The target is the chaperone modulator CbpM from Fodinicurvata.

Target sequence: MQGGDAVPLTLQDIVEQTRAAGLEISETEVRSYVSENWVLAEVREDTYYFDEADAARVKLIVELKRDMAVNDEAVPVILNLLDQLYGMREVLEDIGLAVERLPPSLRRELEDCLARVPGKS

Starting binder sequence: QNFFDEFYDELLREFEEVFEELDEESDDDDGTRRRRRKLLRYIKRELKEDIEMLKKIEKVLKKLLDPEDFEKIMDPFKKLYGKLLFRQ

Predicted complex (target, then binder):
């Protein structure tokens, strides 16, 4: 059983988790991240809900702004570029799934080639 | 030049431009600049490794598959590549 079975996080949960990681943030700041579309929250009855990936994204934004002095104009650019990098990881996973449908002899040949690529991990 | 090399060059250029602008526009101390440069080096390394893997997979798949099957497997990357190159 996979997917969104976890209990969603509230805005206060996001603040508490971020502070537990040593990064100071307020509810107003998290709301501003949502308003800017830096984080996408689910809205139910005018209340924001988040998942664990959203929590990690908030921590990243705080690190970019506080530890690396990234300005507000650059934050969404960096986030978009990181999303493209992670999207490439998803393409690699999708290619792997498609390869599983190949005839076994072709699949083994491809897997042998991939095993020879050092530094993969 | 190979498609994956073009993707690597363009995405890396965009990262480098953002970080260069930050370095030029700020009065940051050396520690902050060092942390930004460390992040950029990490990004460059990760991107390079992924691109080298994709190039190897492409070469092998192109030899082993009919063109139609090859295109089906590589289509997700072409969508990602197109979004990156034509968005700018």
């Amino acid at each position: 059983m996979q997917g969104g079975d976890a209990v969603p996080l509230t805005l206060q949960d996001i603040v508490e988790q971020t502070r537990a990681a040593g990064l100071e943030i307020s509810e107003t700041e998290v709301r501003s991240y949502v308003s800017e579309n830096w984080v996408l929250a689910e809205v139910r009855e005018d209340t924001y809900y988040f998942d664990e990936a959203d929590a990690a994204r908030v921590k990243l934004i705080v690190e970019l702004k506080r530890d690396m002095a990234v300005n507000d104009e650059a934050v969404p650019v960096i986030l978009n570029l990181l999303d493209q990098l992670y999207g490439m990881r998803e393409v690699l996973e999708d290619i792997g799934l498609a390869v599983e449908r190949l005839p076994p002899s072709l699949r083994r040949e491809l897997e042998d080639c991939l095993a020879r690529v050092p530094g993969k991990s | 030049q190979n498609f994956f090399d073009e993707f690597y060059d363009e995405l890396l250029r965009e990262f480098e431009e953002v970080f260069e602008e930050l370095d030029e526009e700020s009065d940051d101390d050396d520690g902050t600049r060092r942390r930004r440069r460390k992040l950029l080096r990490y990004i460059k390394r990760e991107l390079k490794e992924d691109i080298e893997m994709l190039k190897k997979i492409e070469k092998v798949l192109k030899k082993l598959l009919d063109p139609e099957d090859f295109e089906k497997i590589m289509d997700p990357f072409k969508k990602l590549y197109g979004k990156l190159l034509f968005r700018q």

All structures and outcomes described here are computed predictions, with no binding measurements behind them.

## Variant 1

Q: What does p.Val18Leu, in helix 1, do to the starting binder?

A: The predicted effect is negative. Val18 packs against target Val77 and Ile78, and leucine keeps both while also reaching Ala74. The contacts do not explain the decline, though the longer side chain may fit less comfortably. The starting design remains the current lead.

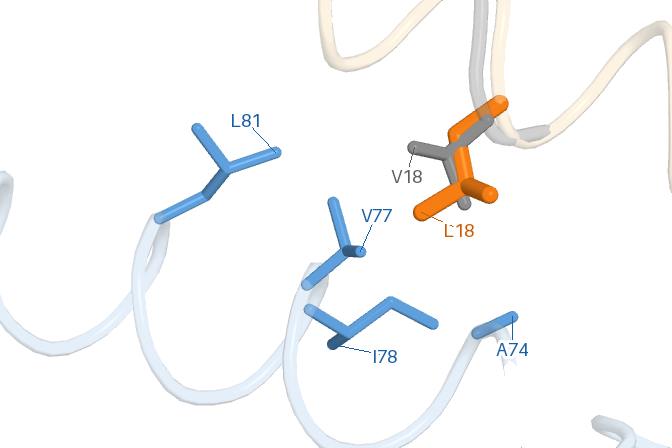
The p.Val18Leu site with target Ala74, Val77, Ile78 and Leu81, showing the old side chain in gray, the new one in orange and target residues in blue. Dashes in these pictures mark polar contacts in a single prediction; only those that persist from model to model count as bonds in the text.

## Variant 2

Q: How does the binder fare with p.Glu46Pro and p.Leu47Ala in helix 2?

A: It is far inferior by the score. In the current lead, Glu46 forms a salt bridge with target Arg89, and Leu47 lies against target Leu85 and Met88. The variant cannot be placed reliably on the target. Proline removes the charge and tends to break helices, while alanine shortens a hydrophobic anchor, so either could be responsible. Neither is kept.

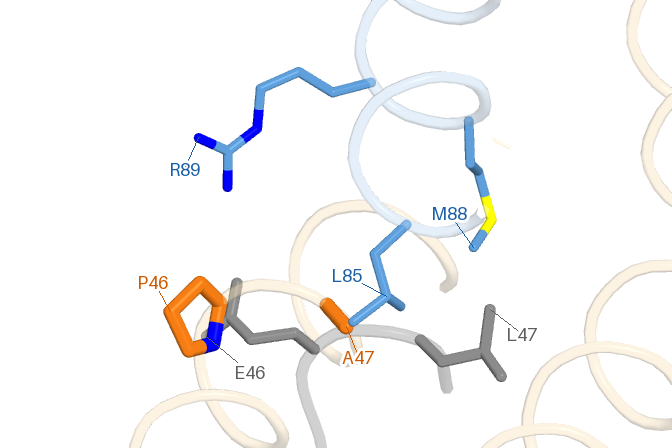
The p.Leu47Ala and p.Glu46Pro sites with target Leu85, Met88 and Arg89.

## Variant 3

Q: What follows from p.Lys56Val in helix 2?

A: The predicted effect is neutral. Lysine and valine both rest against target Val117, which suggests that this contact needs only some hydrocarbon and no positive charge. The current lead keeps Lys56.

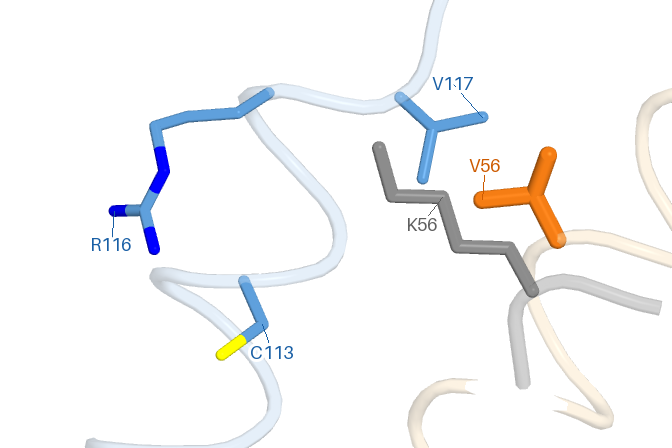
The p.Lys56Val site with target Cys113, Arg116 and Val117.

## Variant 4

Q: How does p.Arg35Lys, in helix 2, compare with the current lead?

A: The two are about level by the score. Arg35 packs against target Asp67 and donates a hydrogen bond to its backbone. Lysine retains the packing and the positive charge without that bond, which therefore seems dispensable. Arg35 stays.

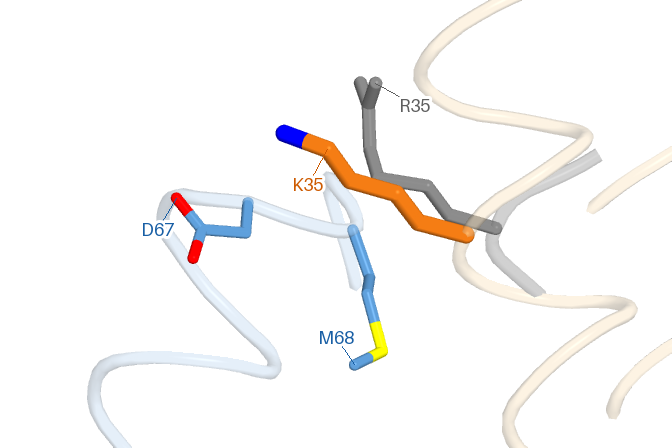
The p.Arg35Lys site with target Asp67 and Met68.

## Variant 5

Q: What happens when p.Leu47Pro and p.Leu61Gln are combined in helix 2?

A: The predicted effect is strongly negative. Leu47 had contacted target Leu85 and Met88, and Leu61 had contacted target Leu110, but the variant has no dependable binding position. Proline may distort the helix, and glutamine brings a polar amide to an oily surface. Their shares of the damage cannot be separated, and both are dropped.

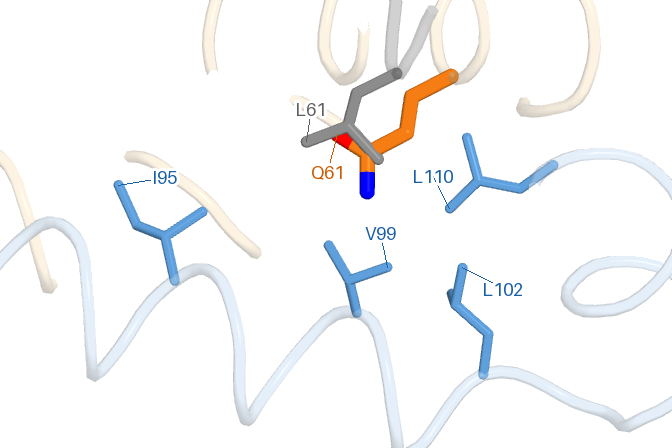
The p.Leu61Gln site with target Ile95, Val99, Leu102 and Leu110.

## Variant 6

Q: What is the result of p.Arg36Ile with p.Ile51Met, both in helix 2?

A: By the score, this variant is far inferior. In the current lead, Arg36 packs on target Met68 and hydrogen-bonds to its backbone, while Ile51 touches target Met88. The new placement is too uncertain to read contacts from. An isoleucine side chain cannot donate arginine's hydrogen bond, a plausible cause, although the flexible methionine could also contribute. The current lead stands.

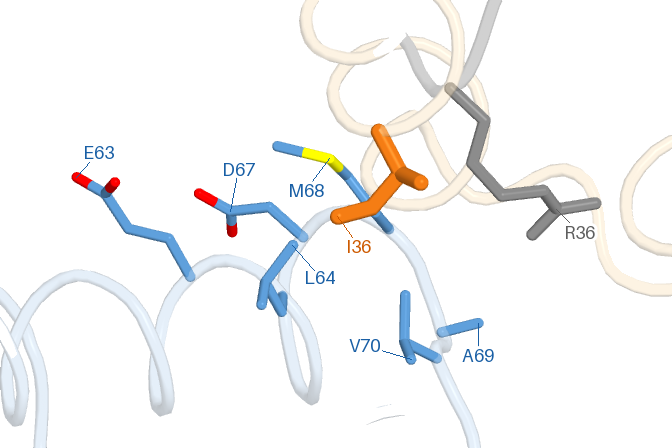
The p.Arg36Ile site, with the variant laid onto the earlier design's pose, beside target Glu63, Leu64, Asp67, Met68, Ala69 and Val70.

## Variant 7

Q: What does p.Asp50Asn in helix 2 change?

A: The predicted effect is negligible. Asp50 packs against target Met88, Arg89 and Leu92 and forms a salt bridge with Arg89. Asparagine, similar in size but uncharged, keeps only the Met88 contact. The salt bridge apparently brings little net benefit, perhaps because holding a charge beside hydrophobic residues has a cost of its own. The mutation is not adopted.

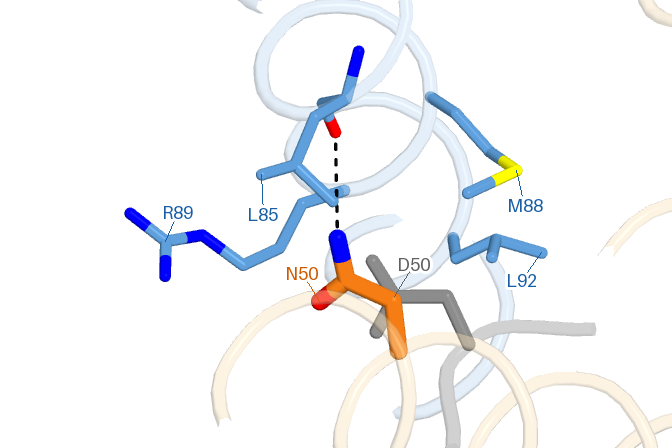
The p.Asp50Asn site with target Leu85, Met88, Arg89 and Leu92.

## Variant 8

Q: How does p.Arg36Ile fare alongside p.Asp50Val in helix 2?

A: The pair has a large negative predicted effect. No trustworthy complex emerges, so neither the old grip of Arg36 on target Met68 nor the contacts of Asp50 around target Arg89 have an identifiable replacement. Recurring with a different partner makes p.Arg36Ile the main suspect, though it is never tested alone and valine is also a poor helix former. Both are discarded.

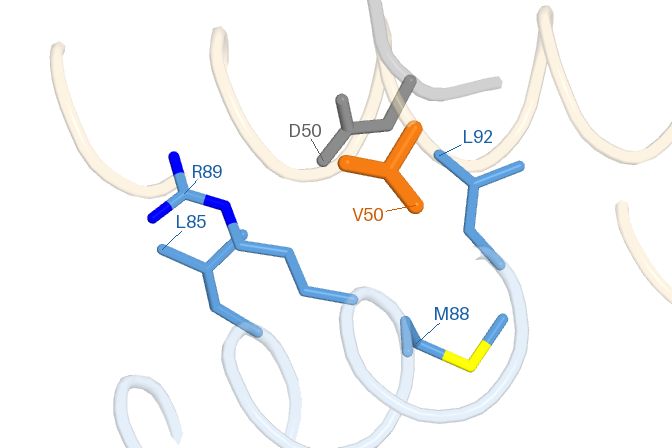
The p.Asp50Val site with target Leu85, Met88, Arg89 and Leu92.

## Variant 9

Q: What comes of p.Leu80Arg in helix 3?

A: The predicted effect is positive. Leu80 only grazes target Val91, whereas arginine forms a salt bridge with target Glu90. A long, positively charged side chain probably suits this spot because it turns an underused hydrophobic position into a partner for a nearby acid. This variant becomes the current lead.

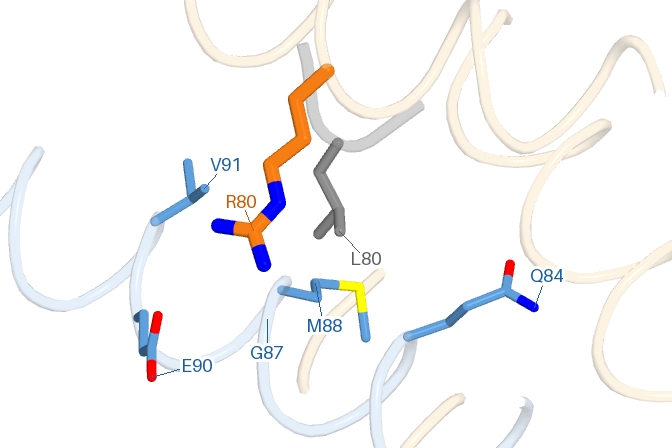
The p.Leu80Arg site with target Gln84, Gly87, Met88, Glu90 and Val91.

## Variant 10

Q: What do p.Phe15Tyr in helix 1 and p.Arg80Ala in helix 3 do together?

A: The result is inferior by the score. Phe15 packs on target Leu81 and Leu82. Tyrosine keeps Leu81, gives up Leu82, touches target Val77 and hydrogen-bonds to target Asn80. Alanine loses the salt bridge to target Glu90 and has no stable contact, and binder Glu14 also loses target Leu81. Removing the bridge is a likely cost, given variant 9, but the altered helix 1 packing may matter too. Phe15 and Arg80 stay.

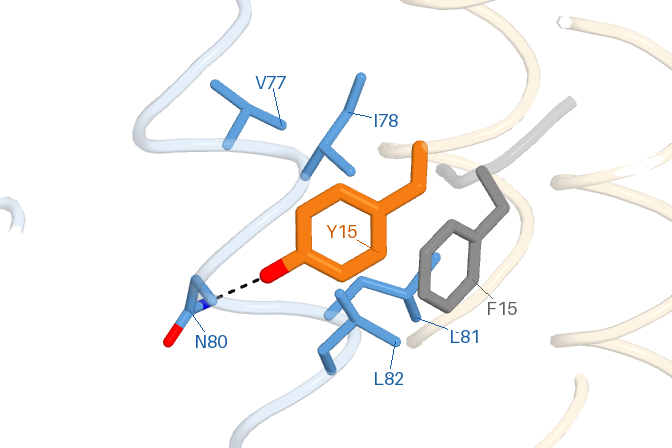
The p.Phe15Tyr site with target Val77, Ile78, Asn80, Leu81 and Leu82.

## Variant 11

Q: Where does p.Leu11Gln, in helix 1, leave the design?

A: It is roughly unchanged by the score. Leu11 packs against target Leu81 and Gln84, while glutamine merely brushes them. That packing seems nonessential here, possibly because binder Glu14 and Phe15 also cover target Leu81 in the current lead. Leu11 is retained.

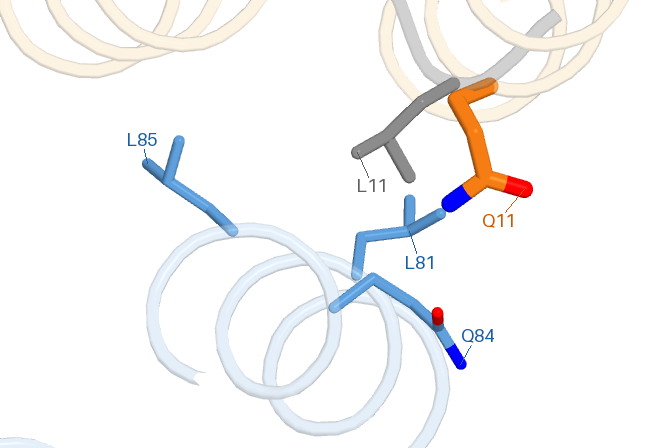
The p.Leu11Gln site with target Leu81, Gln84 and Leu85.

## Variant 12

Q: What is the outcome of p.Arg35Lys in helix 2 with p.Phe77Trp in helix 3?

A: Their predicted effect is neutral. Lysine again stays against target Asp67 without the backbone hydrogen bond. Tryptophan keeps the contact of Phe77 with target Val91 and extends to target Ile95. Since the lysine made little difference alone, the larger ring appears to be accommodated without benefit. Neither is carried forward.

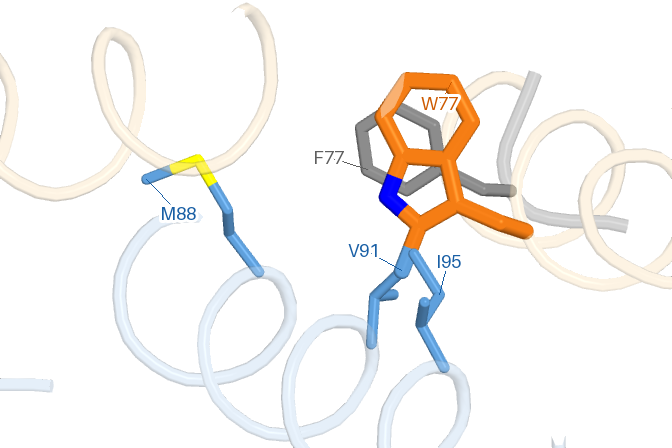
The p.Phe77Trp site with target Met88, Val91 and Ile95.

## Variant 13

Q: How does the binder respond to p.Asp50Leu in helix 2 and p.Leu84Ile in helix 3?

A: It is far superior by the score. Leu50 packs on target Met88, Arg89 and Leu92, as aspartate did, without the salt bridge. Ile84 has no steady contact where Leu84 touched target Gln84, and binder Ile51 loses target Met88.

Leucine favors helices and plausibly suits the nonpolar surface formed by target Met88, Leu92 and the stem of Arg89. Variant 7 already suggested that the charge was expendable. Still, neither mutation is tested alone, so the gain belongs to the pair, and both enter the current lead.

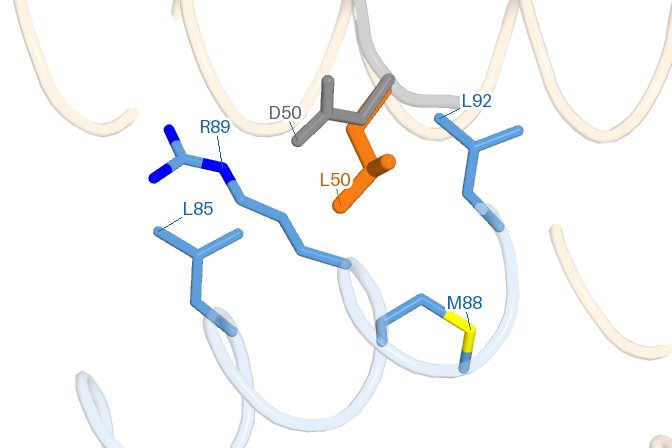
The p.Asp50Leu site with target Leu85, Met88, Arg89 and Leu92.

## Variant 14

Q: What results from p.Arg36Gln in helix 2 plus p.Phe77Leu in helix 3?

A: The predicted effect is strongly negative. Gln36 loses the packing and backbone hydrogen bond to target Met68, only skimming target Ala69, Val70 and Asn71. In the current lead, Phe77 spans target Val91, Asp94, Ile95 and Ala98, but leucine holds just Asp94 and Ile95.

Elsewhere, binder Leu11 leaves target Leu81, Gln84 and Leu85, while binder Glu46 and Leu50 gain target Leu85 and Ile51 regains target Met88. This suggests a shifted pose, which the loss of either the arginine or the ring could cause. Both mutations are rejected.

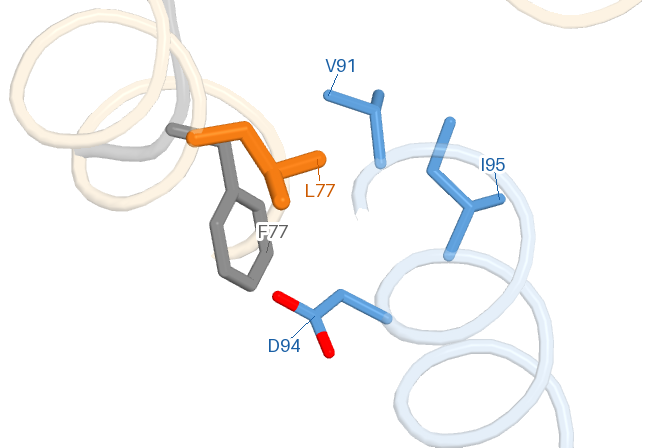
The p.Phe77Leu site, with the old binder laid onto the new pose, beside target Val91, Asp94 and Ile95.

## Variant 15

Q: What do p.Leu61Tyr in helix 2 and p.Leu65Trp in the following loop bring?

A: The variant ends up far inferior by the score. Tyr61 trades target Leu110 for packing on target Ile95 and a hydrogen bond to its backbone. Trp65 contacts target Leu102 in place of Leu106. Binder Lys56 moves to target Cys113, losing its packing and backbone hydrogen bond with Leu114. Binder Leu11 loses target Leu85, while Leu47 and Ile51 gain target Met88. The rings may be too bulky to sit where the leucines did, and neither is kept.

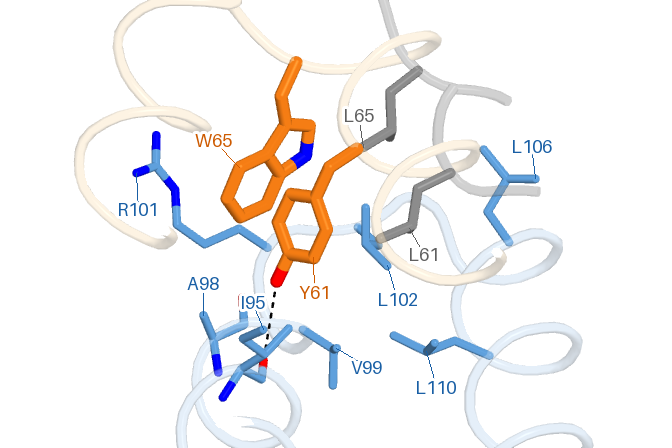
The p.Leu61Tyr and p.Leu65Trp sites with target Ile95, Ala98, Val99, Arg101, Leu102, Leu106 and Leu110.

## Variant 16

Q: How do p.Arg35Tyr and p.Leu61Phe in helix 2 perform?

A: Together they have a large negative predicted effect. Tyr35 loses the hydrogen bond to the target Asp67 backbone and is only in glancing contact with Asp67 and Met68. Phe61 keeps target Leu110 and adds Ile95 and Val99.

Binder Leu50 and Ile57 gain target Leu85 and Ile95, respectively, and binder Tyr81 hydrogen-bonds to the target Gln84 backbone. However, binder Leu11, Met74 and Phe77 lose target Leu85, Ile95 and Asp94, respectively. Crowding by the ring at 61 or loss of the charge at 35 could outweigh the additions. The current lead is unchanged.

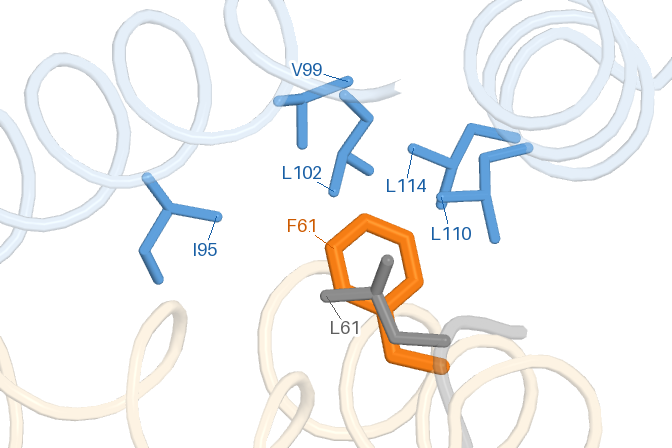
The p.Leu61Phe site with target Ile95, Val99, Leu102, Leu110 and Leu114.

## Variant 17

Q: What is the effect of p.Thr32Ile in helix 2 with p.Phe77Tyr in helix 3?

A: By the score, it is about even with the current lead. Isoleucine packs on target Met68 and Ala69, just as threonine does. Tyr77 keeps target Val91, Asp94 and Ile95 but loses Ala98. Binder Arg36 gains a hydrogen bond to the target Ala69 backbone, and binder Tyr81 touches target Gly87. Both replacements largely preserve the original shape, which may explain the tie. Neither is adopted.

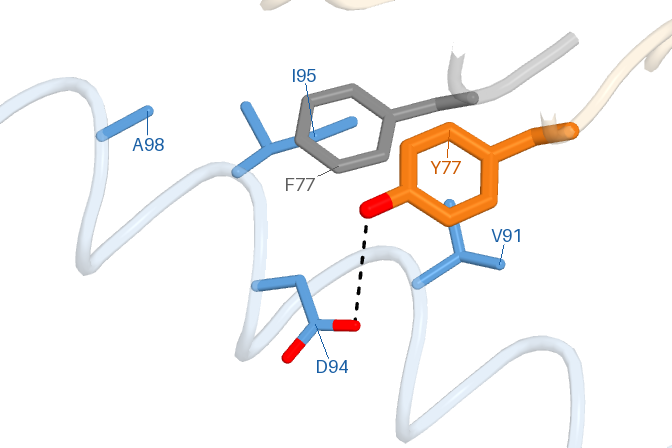
The p.Phe77Tyr site with target Val91, Asp94, Ile95 and Ala98.

## What the predictions favor

The best design overall is variant 13, carrying p.Asp50Leu, p.Leu80Arg and p.Leu84Ile. It is far superior to the start by the score, and its interface is predicted with confidence.

Final binder sequence: QNFFDEFYDELLREFEEVFEELDEESDDDDGTRRRRRKLLRYIKRELKELIEMLKKIEKVLKKLLDPEDFEKIMDPFKKRYGKILFRQ

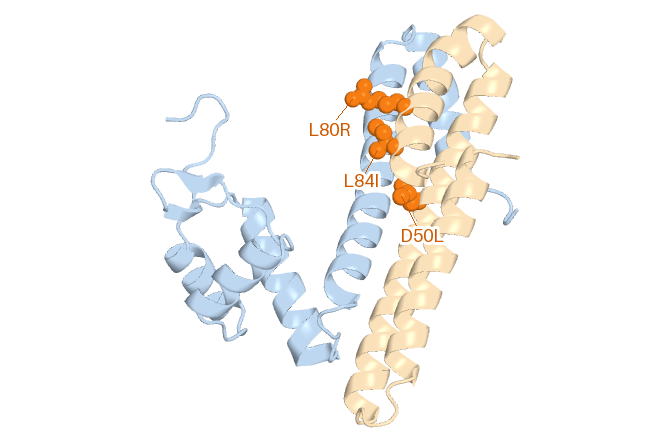
The whole final complex, with the target in pale blue, the binder in pale orange and side chains that differ from the start as orange spheres.

The predictions favor a mainly hydrophobic face along the target's helices. Binder Phe15, Val18 and Phe19 cover target Val77, Ile78, Leu81 and Leu82, with valine preferred over leucine at 18. Binder Leu47, Leu50 and Leu54 meet target Leu85, Met88 and Leu92. Leucines at binder 61, 64 and 65 lie against target Leu106 and Leu110, and an aromatic ring at binder 77 covers target Val91 and Ile95.

Among polar contacts, the clearest support is for binder Arg80, paired with target Glu90 when introduced, although that bridge is not among the final model's contacts. Arg36 against target Met68 also looks worth keeping, as does arginine or lysine at binder 35 beside target Asp67. Binder positions 11, 32 and 56 tolerate the replacements tried.

The predictions disfavor proline within helix 2, replacing Arg36, and polar or aromatic residues at binder 61, though all of these lessons come from paired mutations. Additional contacts alone do not signal a better design against this target.